The target is a DNA-binding protein from Corynebacterium, or possibly one domain of it, and the binder is a nanobody.

Target sequence: MFHDDALNASSGQLSDRTSTRIRTCVATRERKPDRELLRVVESPEFPGVILPDPKRRMPGRGAWLTPSIDALDLAEQRRAFGRALRVSTTVDAGHVRTYLAENAGPDFCKED

Starting nanobody: EVQLVESGGGLVQAGGSLRLSCVASGIAVEDEYLAWYRQPPGNERDWVATIVGKITLYADSVKGRFTVSRDNAKNTLYLQMNSLEPEDTATYYCWDYGDQIWGQGTLVTVSS

Predicted complex (target, then binder):
Amino acid sequence: MFHDDALNASSGQLSDRTSTRIRTCVATRERKPDRELLRVVESPEFPGVILPDPKRRMPGRGAWLTPSIDALDLAEQRRAFGRALRVSTTVDAGHVRTYLAENAGPDFCKED
Amino acid sequence: EVQLVESGGGLVQAGGSLRLSCVASGIAVEDEYLAWYRQPPGNERDWVATIVGKITLYADSVKGRFTVSRDNAKNTLYLQMNSLEPEDTATYYCWDYGDQIWGQGTLVTVSS
């Protein structure tokens, strides 16, 4: 799907403005409120390079990740980003790793 | 309203340097996914560099010669261009992924 919420946007949740939107973590396959997840997207310019999108402002297909290094490692082990983002090349999630390592973030990706 | 205004273009001899500026209003450059693109005469607009949070990405053709950066106090995105070549001749545009807007462009001409 082509919108910021593409992985789950087709569910007909169009009236939601402040309600909890549920997304599937690409790594664990658990369904969670989106405020507990980090949106990631493929770089528009570099096929296979995955960027963190904590402000959810990047257009295009996204995937949702539990914001922890463990979840990132699991997603890479399972090659989950390629499948979820329809990436046919080798996936590079190094920028996502750096983001998670540095930061509780000012984004909607919460860390207690 | 979000607005991007580029400046700093001009005529320069091969081997020279220029610094382009993109002054933003309506957004804080520190929070946005911003890029430089360029359009050579008679050609398509090509990606040059992206800044996303602390991440910088470069097209192969400019890597090592161009540096993208921000000055948050001036709400300005920069492109430092060194070792300019005639092939760098283009109109350079600032792009905001989140708001999907372009600036007006600034022309760089590199003479041989």

The target's site is mostly loop, including P44, E45, F46, K55, R57, M58 and P59, with L51 and P52 in a strand and H95 in a helix. Numbering runs sequentially along each chain, without an antibody scheme. All structures and binding outcomes here come from computation, and none has been measured. Each candidate changes the nanobody and is compared with the baseline, the best design so far.

## Candidate 1

Does Y97L, in CDR3, affect predicted binding?

Result: It seems to: binding weakens sharply. The tyrosine lies against target P44, E45 and M58 and hydrogen-bonds to E45. Leucine is shorter and lacks that hydroxyl, and no reliable binding arrangement emerges.

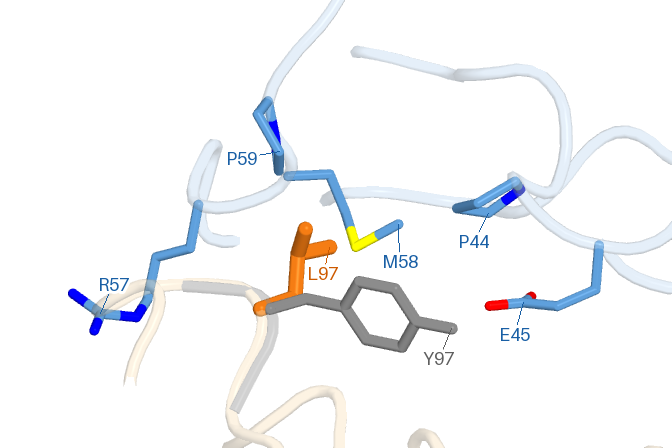
Y97L overlaid on the earlier pose, with the old side chain gray, the new one orange and target P44, E45, R57, M58 and P59 blue. Throughout, dashed lines are the polar contacts of just the one model drawn; the discussion ignores those that don't recur across predictions.

## Candidate 2

Should a variant with Y33T in CDR1 and I55L in CDR2 bind worse than the baseline?

Result: Yes, far worse in the prediction. Binder Y33 hydrogen-bonds to the backbone of target P52 and D53, while binder I55 rests against target P52 and H95. The variant's placement is uncertain, and the two effects cannot be separated.

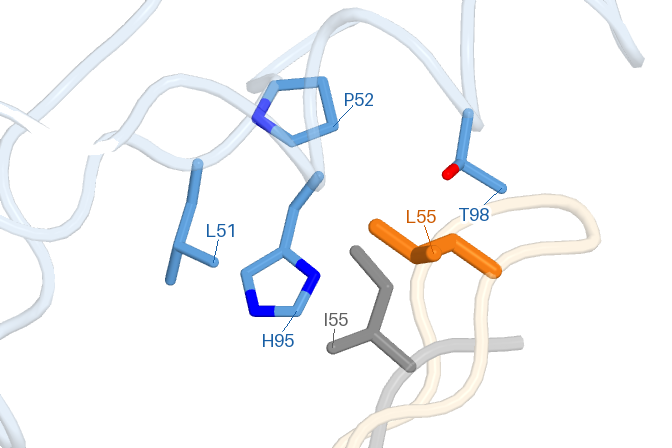
I55L near target L51, P52 and H95.

## Candidate 3

Does V52Y, in CDR2, leave binding intact?

Result: Yes, and it is predicted to improve it. Valine only grazes target L51 and P52, whereas tyrosine reaches target P54. The added surface may outweigh binder Y33's lost contacts with target D53. V52Y joins the baseline.

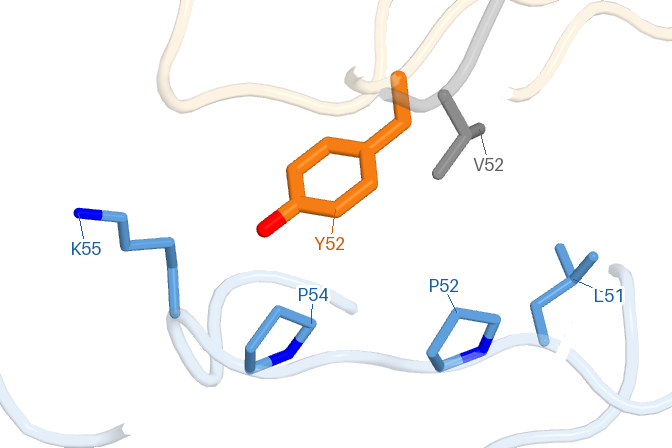
V52Y with target L51, P52, P54 and K55.

## Candidate 4

Does I55L alone weaken or strengthen the association?

Result: It weakens the modelled association. Leucine keeps target H95 but loses P52. Binder Y33 also trades its bond to that proline's backbone for target P44 and E45, and binder Y52 leaves target P54. Isoleucine's branching seems to fit better.

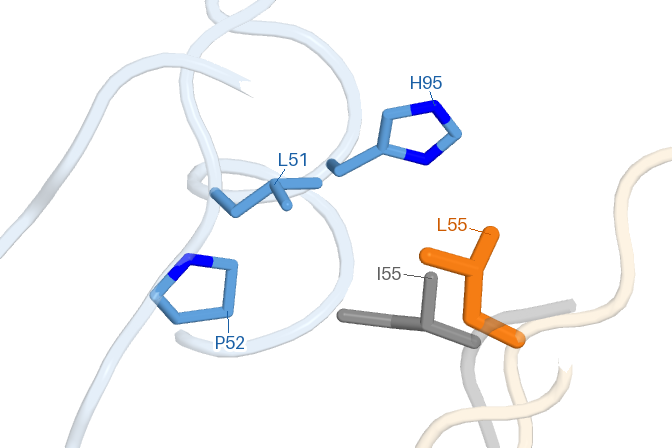
I55L beside target L51, P52 and H95.

## Candidate 5

With Y52 now in the binder, does Y97L weaken binding?

Result: Yes, it is expected to. Leucine retains target M58 but exchanges P44 for P59. Binder E32, Y33 and Y52 also lose contacts, and Y33's new hold on target P44 and E45 apparently does not compensate.

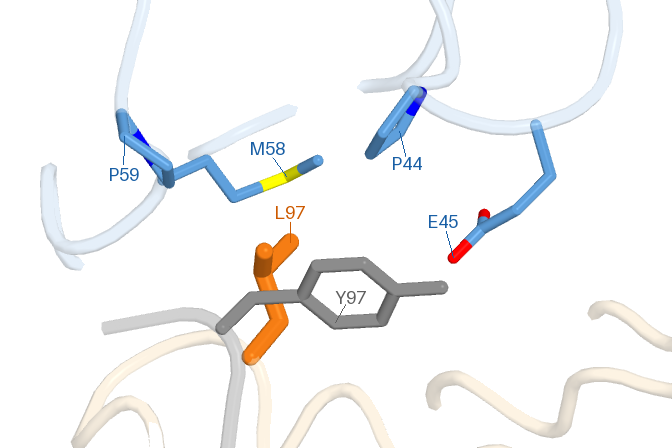
Y97L with target P44, E45, M58 and P59.

## Candidate 6

What does Y97F do to complex formation?

Result: Complex formation is predicted to be strongly disfavored. The ring keeps target P44 but swaps M58 for P59, and binder Y33 again shifts toward target E45. Binder Y97 shows no hydrogen bond in this baseline, so the contacts do not explain so large a cost for removing its hydroxyl.

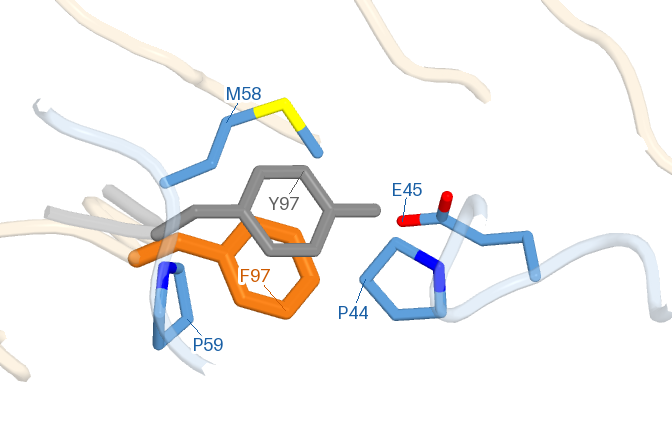
Y97F among target P44, E45, M58 and P59.

## Candidate 7

Does I27V, in CDR1, affect binding?

Result: It seems to: predicted binding weakens. Neither side chain touches the target consistently, so contacts offer no explanation. The larger isoleucine may help support the loop.

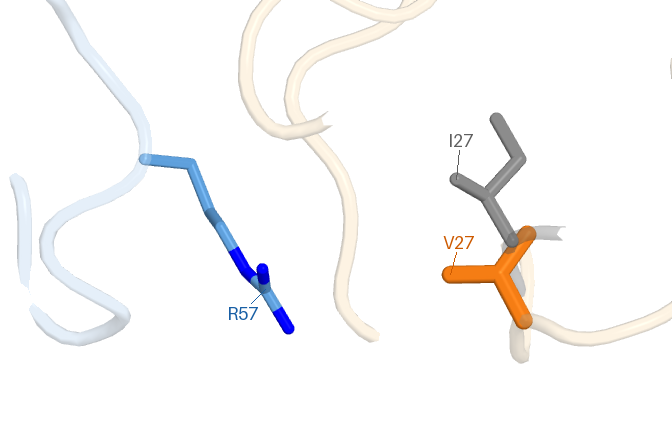
I27V shown with target R57.

## Candidate 8

Should the Y33S variant bind worse than the baseline?

Result: Yes, it is expected to bind much worse. Tyrosine spans target L51 and M58 and hydrogen-bonds to the P52 backbone. Serine keeps a hydroxyl but probably cannot reach as far, and the model finds no dependable complex.

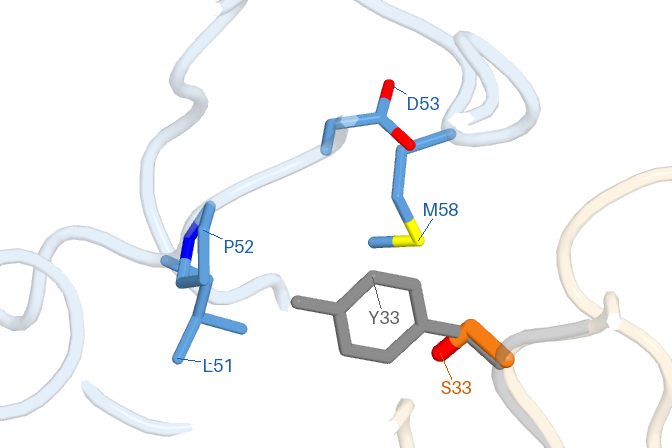
Y33S overlaid on the earlier pose, with target L51, P52, D53 and M58.

## Candidate 9

Does I55N leave binding intact?

Result: No, it severely impairs predicted binding, leaving the binder's position unresolved. Isoleucine sits against the rings of target P52 and H95, a surface that probably suits a polar amide poorly.

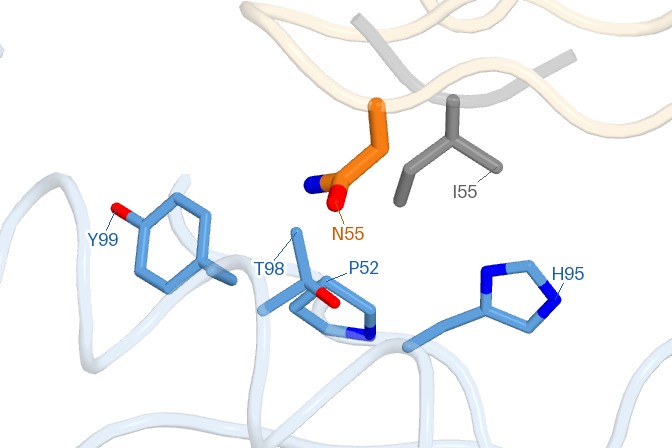
I55N with target P52, H95, T98 and Y99.

## Candidate 10

Does E32H, in CDR1, weaken or strengthen the association?

Result: It is predicted to weaken it. Histidine still touches target R57, but the glutamate's salt bridge disappears, as does the one from binder D99. New hydrogen bonds from binder T50 and Y52 come at the expense of others from Y33 and Y37. Losing both charge pairs may matter most.

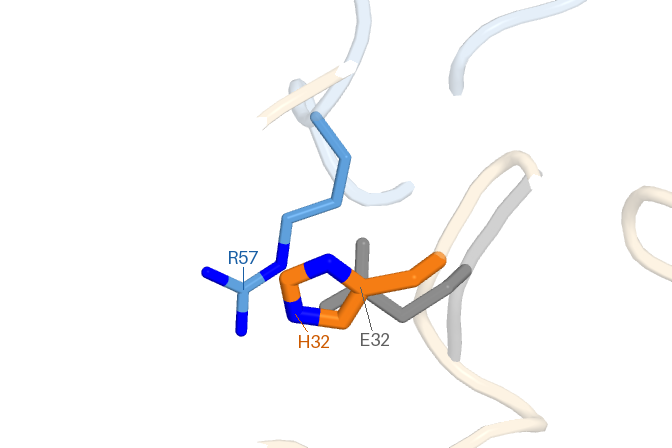
E32H beside target R57.

## Candidate 11

Does G98F, in CDR3, weaken binding?

Result: No, it strengthens computed binding. Glycine scarcely meets target R57, while phenylalanine lies against both R57 and M58. Arginine and methionine are good partners for an aromatic ring, which plausibly explains the gain. Nearby hydrogen bonds rearrange, including a new backbone one between binder D31 and target R57. G98F is carried forward.

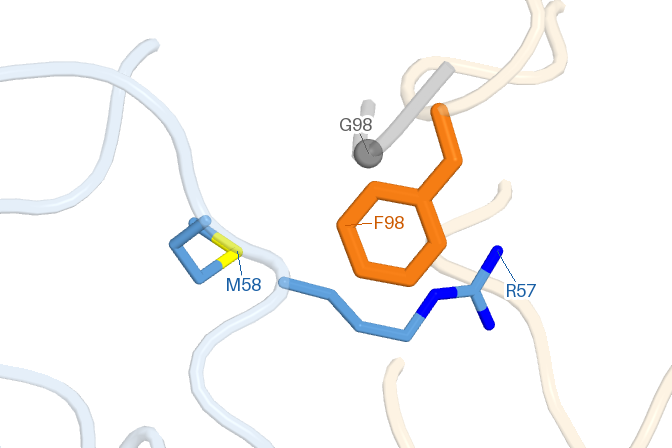
G98F with target R57 and M58.

## Candidate 12

How do Y52F and L57G, both in CDR2, affect complex formation?

Result: It is predicted to be heavily disfavored, with no settled arrangement. In this baseline, binder Y52 touches target L51 and hydrogen-bonds to the P52 backbone, while binder L57 meets target H95. The pair removes a hydroxyl and a nonpolar side chain, and either loss could be responsible.

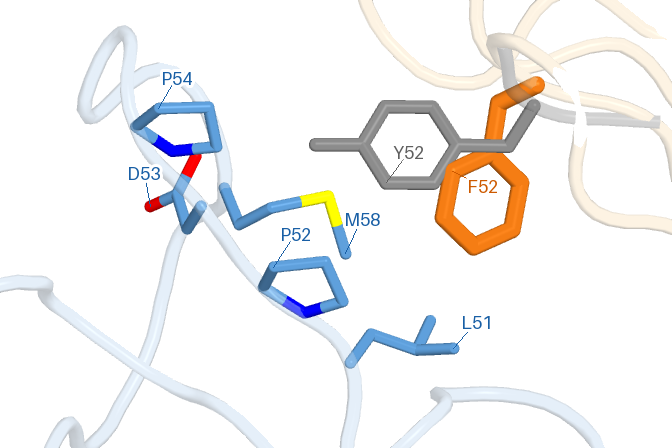
Y52F overlaid on the earlier pose, with target L51, P52, D53, P54 and M58.

## Candidate 13

Do Y33K in CDR1 and T56I in CDR2 affect binding?

Result: They seem to: predicted binding falls steeply, and no trustworthy placement is found. Binder Y33 now covers target P44, E45, L51 and M58, hydrogen-bonding to E45, whereas binder T56 only brushes target H95. Losing the ring is the likelier cause, though it is not isolated here.

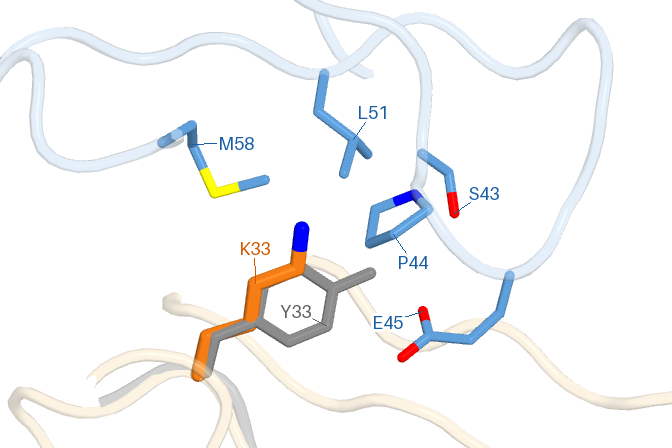
Y33K overlaid on the earlier pose, with target S43, P44, E45, L51 and M58.

## Candidate 14

Should the I55P variant bind worse than the baseline?

Result: Yes, much worse according to the model, which cannot place it reliably. Isoleucine now contacts target L51, P52 and H95. Proline offers less reach and may distort CDR2 by constraining its backbone.

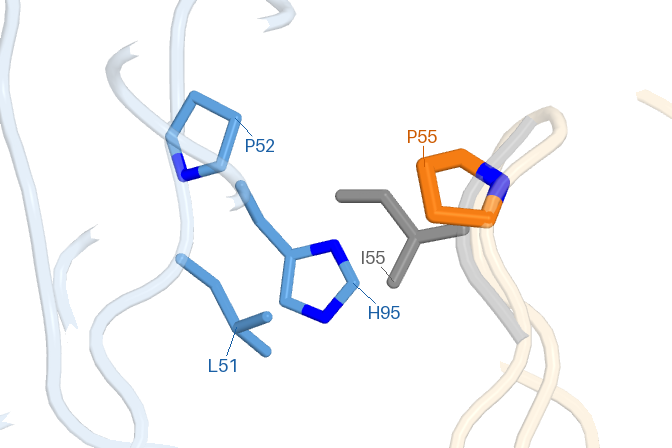
I55P overlaid on the earlier pose, with target L51, P52 and H95.

## Candidate 15

Does I55V leave binding intact?

Result: No, it impairs predicted binding. Valine, one carbon smaller, keeps target P52 and H95 but loses L51. Binder Y52 also moves from target L51 and P52 to D53 and M58. Although binder L57 picks up target L51, the patch seems less well filled.

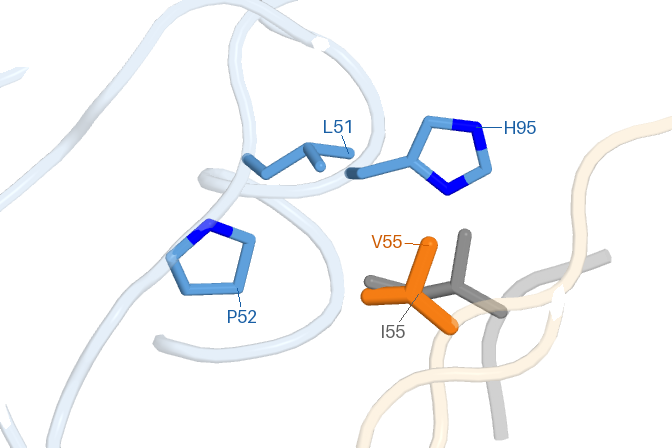
I55V with target L51, P52 and H95.

## Candidate 16

Does I55V combined with Y58R, also in CDR2, weaken or strengthen the association?

Result: The pair weakens it in the model. Valine again loses target L51, and binder Y52 shifts as before. Tyrosine and arginine at binder position 58 both just skim target F46, so the arginine offers no evident rescue.

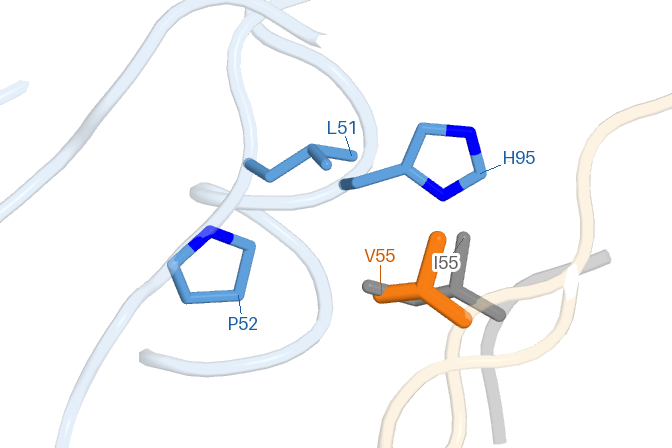
I55V from the paired change, near target L51, P52 and H95.

## Candidate 17

Do E32Y and Y97L together weaken binding?

Result: No, they are predicted to strengthen it. Binder Y32 replaces the salt bridge to target R57 with a hydrogen bond. Binder L97 keeps target M58 and P59 but gives up P44. Binder Y37 regains target E45 and binder L57 reaches target F46, while binder D31 and T50 each lose a hydrogen bond.

Y97L fares poorly in earlier baselines, so its effect may depend on neighbors such as binder Y32 or F98. Neither change can be credited alone, and both are carried forward.

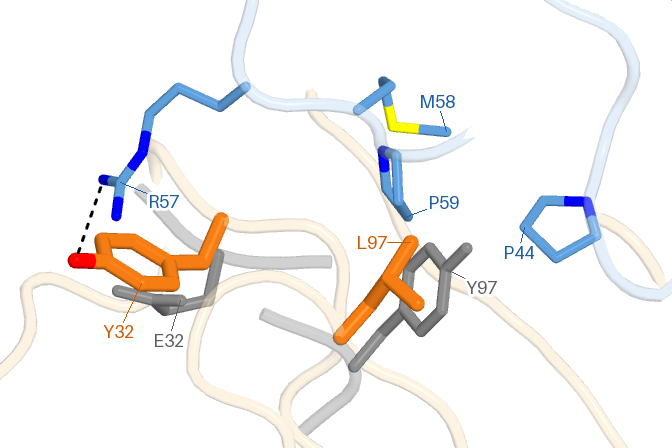
E32Y and Y97L with target P44, R57, M58 and P59.

## Candidate 18

What does T50R, in CDR2, do to complex formation?

Result: Complex formation is predicted to be strongly disfavored, and the binder has no clear placement. Threonine only lightly touches target E45. Arginine could in principle pair with that glutamate, but its bulk probably crowds a spot already served by binder Y33, Y37 and W47.

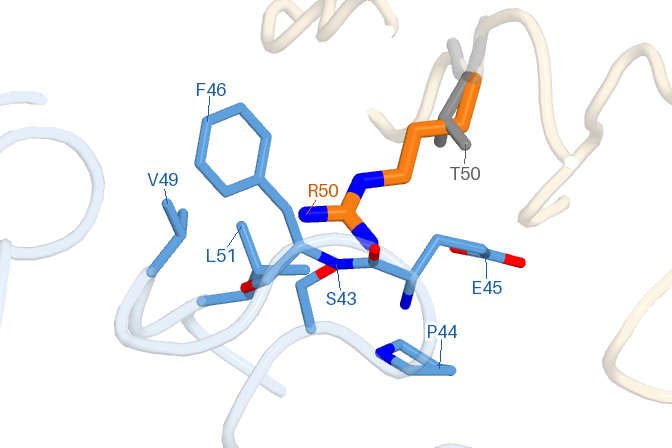
T50R overlaid on the earlier pose, with target S43, P44, E45, F46, V49 and L51.

## What this target wants

The best design is candidate 17, carrying E32Y, V52Y, Y97L and G98F. It is predicted to bind far better than the starting nanobody, with a confidently modelled interface.

Final nanobody: EVQLVESGGGLVQAGGSLRLSCVASGIAVEDYYLAWYRQPPGNERDWVATIYGKITLYADSVKGRFTVSRDNAKNTLYLQMNSLEPEDTATYYCWDLFDQIWGQGTLVTVSS

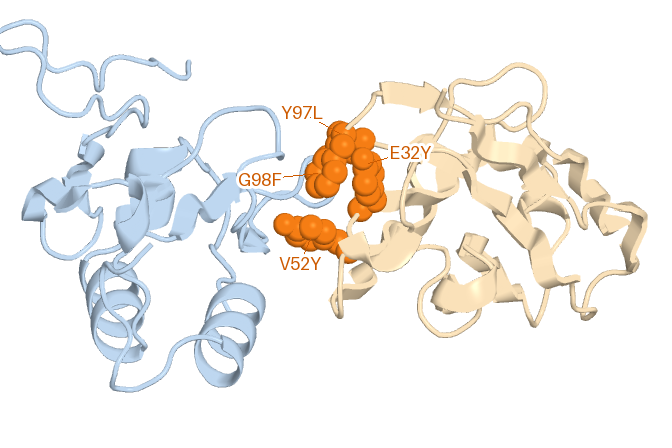
The final complex, with the target pale blue, the binder pale orange and the side chains that differ from the start as orange spheres.

The predictions favor aromatic side chains at the center of the site. Binder Y33 covers target P44, E45, L51 and M58 and hydrogen-bonds to S43 and E45. Binder Y52 combines a ring against target L51 with a hydrogen bond to the P52 backbone, and binder F98 covers target R57 and M58. Framework Y37 and W47 also meet target E45, though neither is varied here.

Target L51, P52 and H95 favor a nonpolar partner of a particular shape: isoleucine at binder position 55 outperforms leucine, valine, asparagine and proline. Binder L57 extends this patch to target F46.

Polar contacts complete the modelled interface. Binder D31 and K54 form salt bridges with target K55 and E102, respectively, and binder Y32 hydrogen-bonds to target R57. Binder L97, against target M58 and P59, is favored only in the design that also has Y32 and F98.

In the binder, the predictions argue against giving up Y33 or I55, shortening I27, or introducing histidine at 32, phenylalanine at 97 or arginine at 50. They also disfavor stripping the Y52 hydroxyl and the L57 side chain together.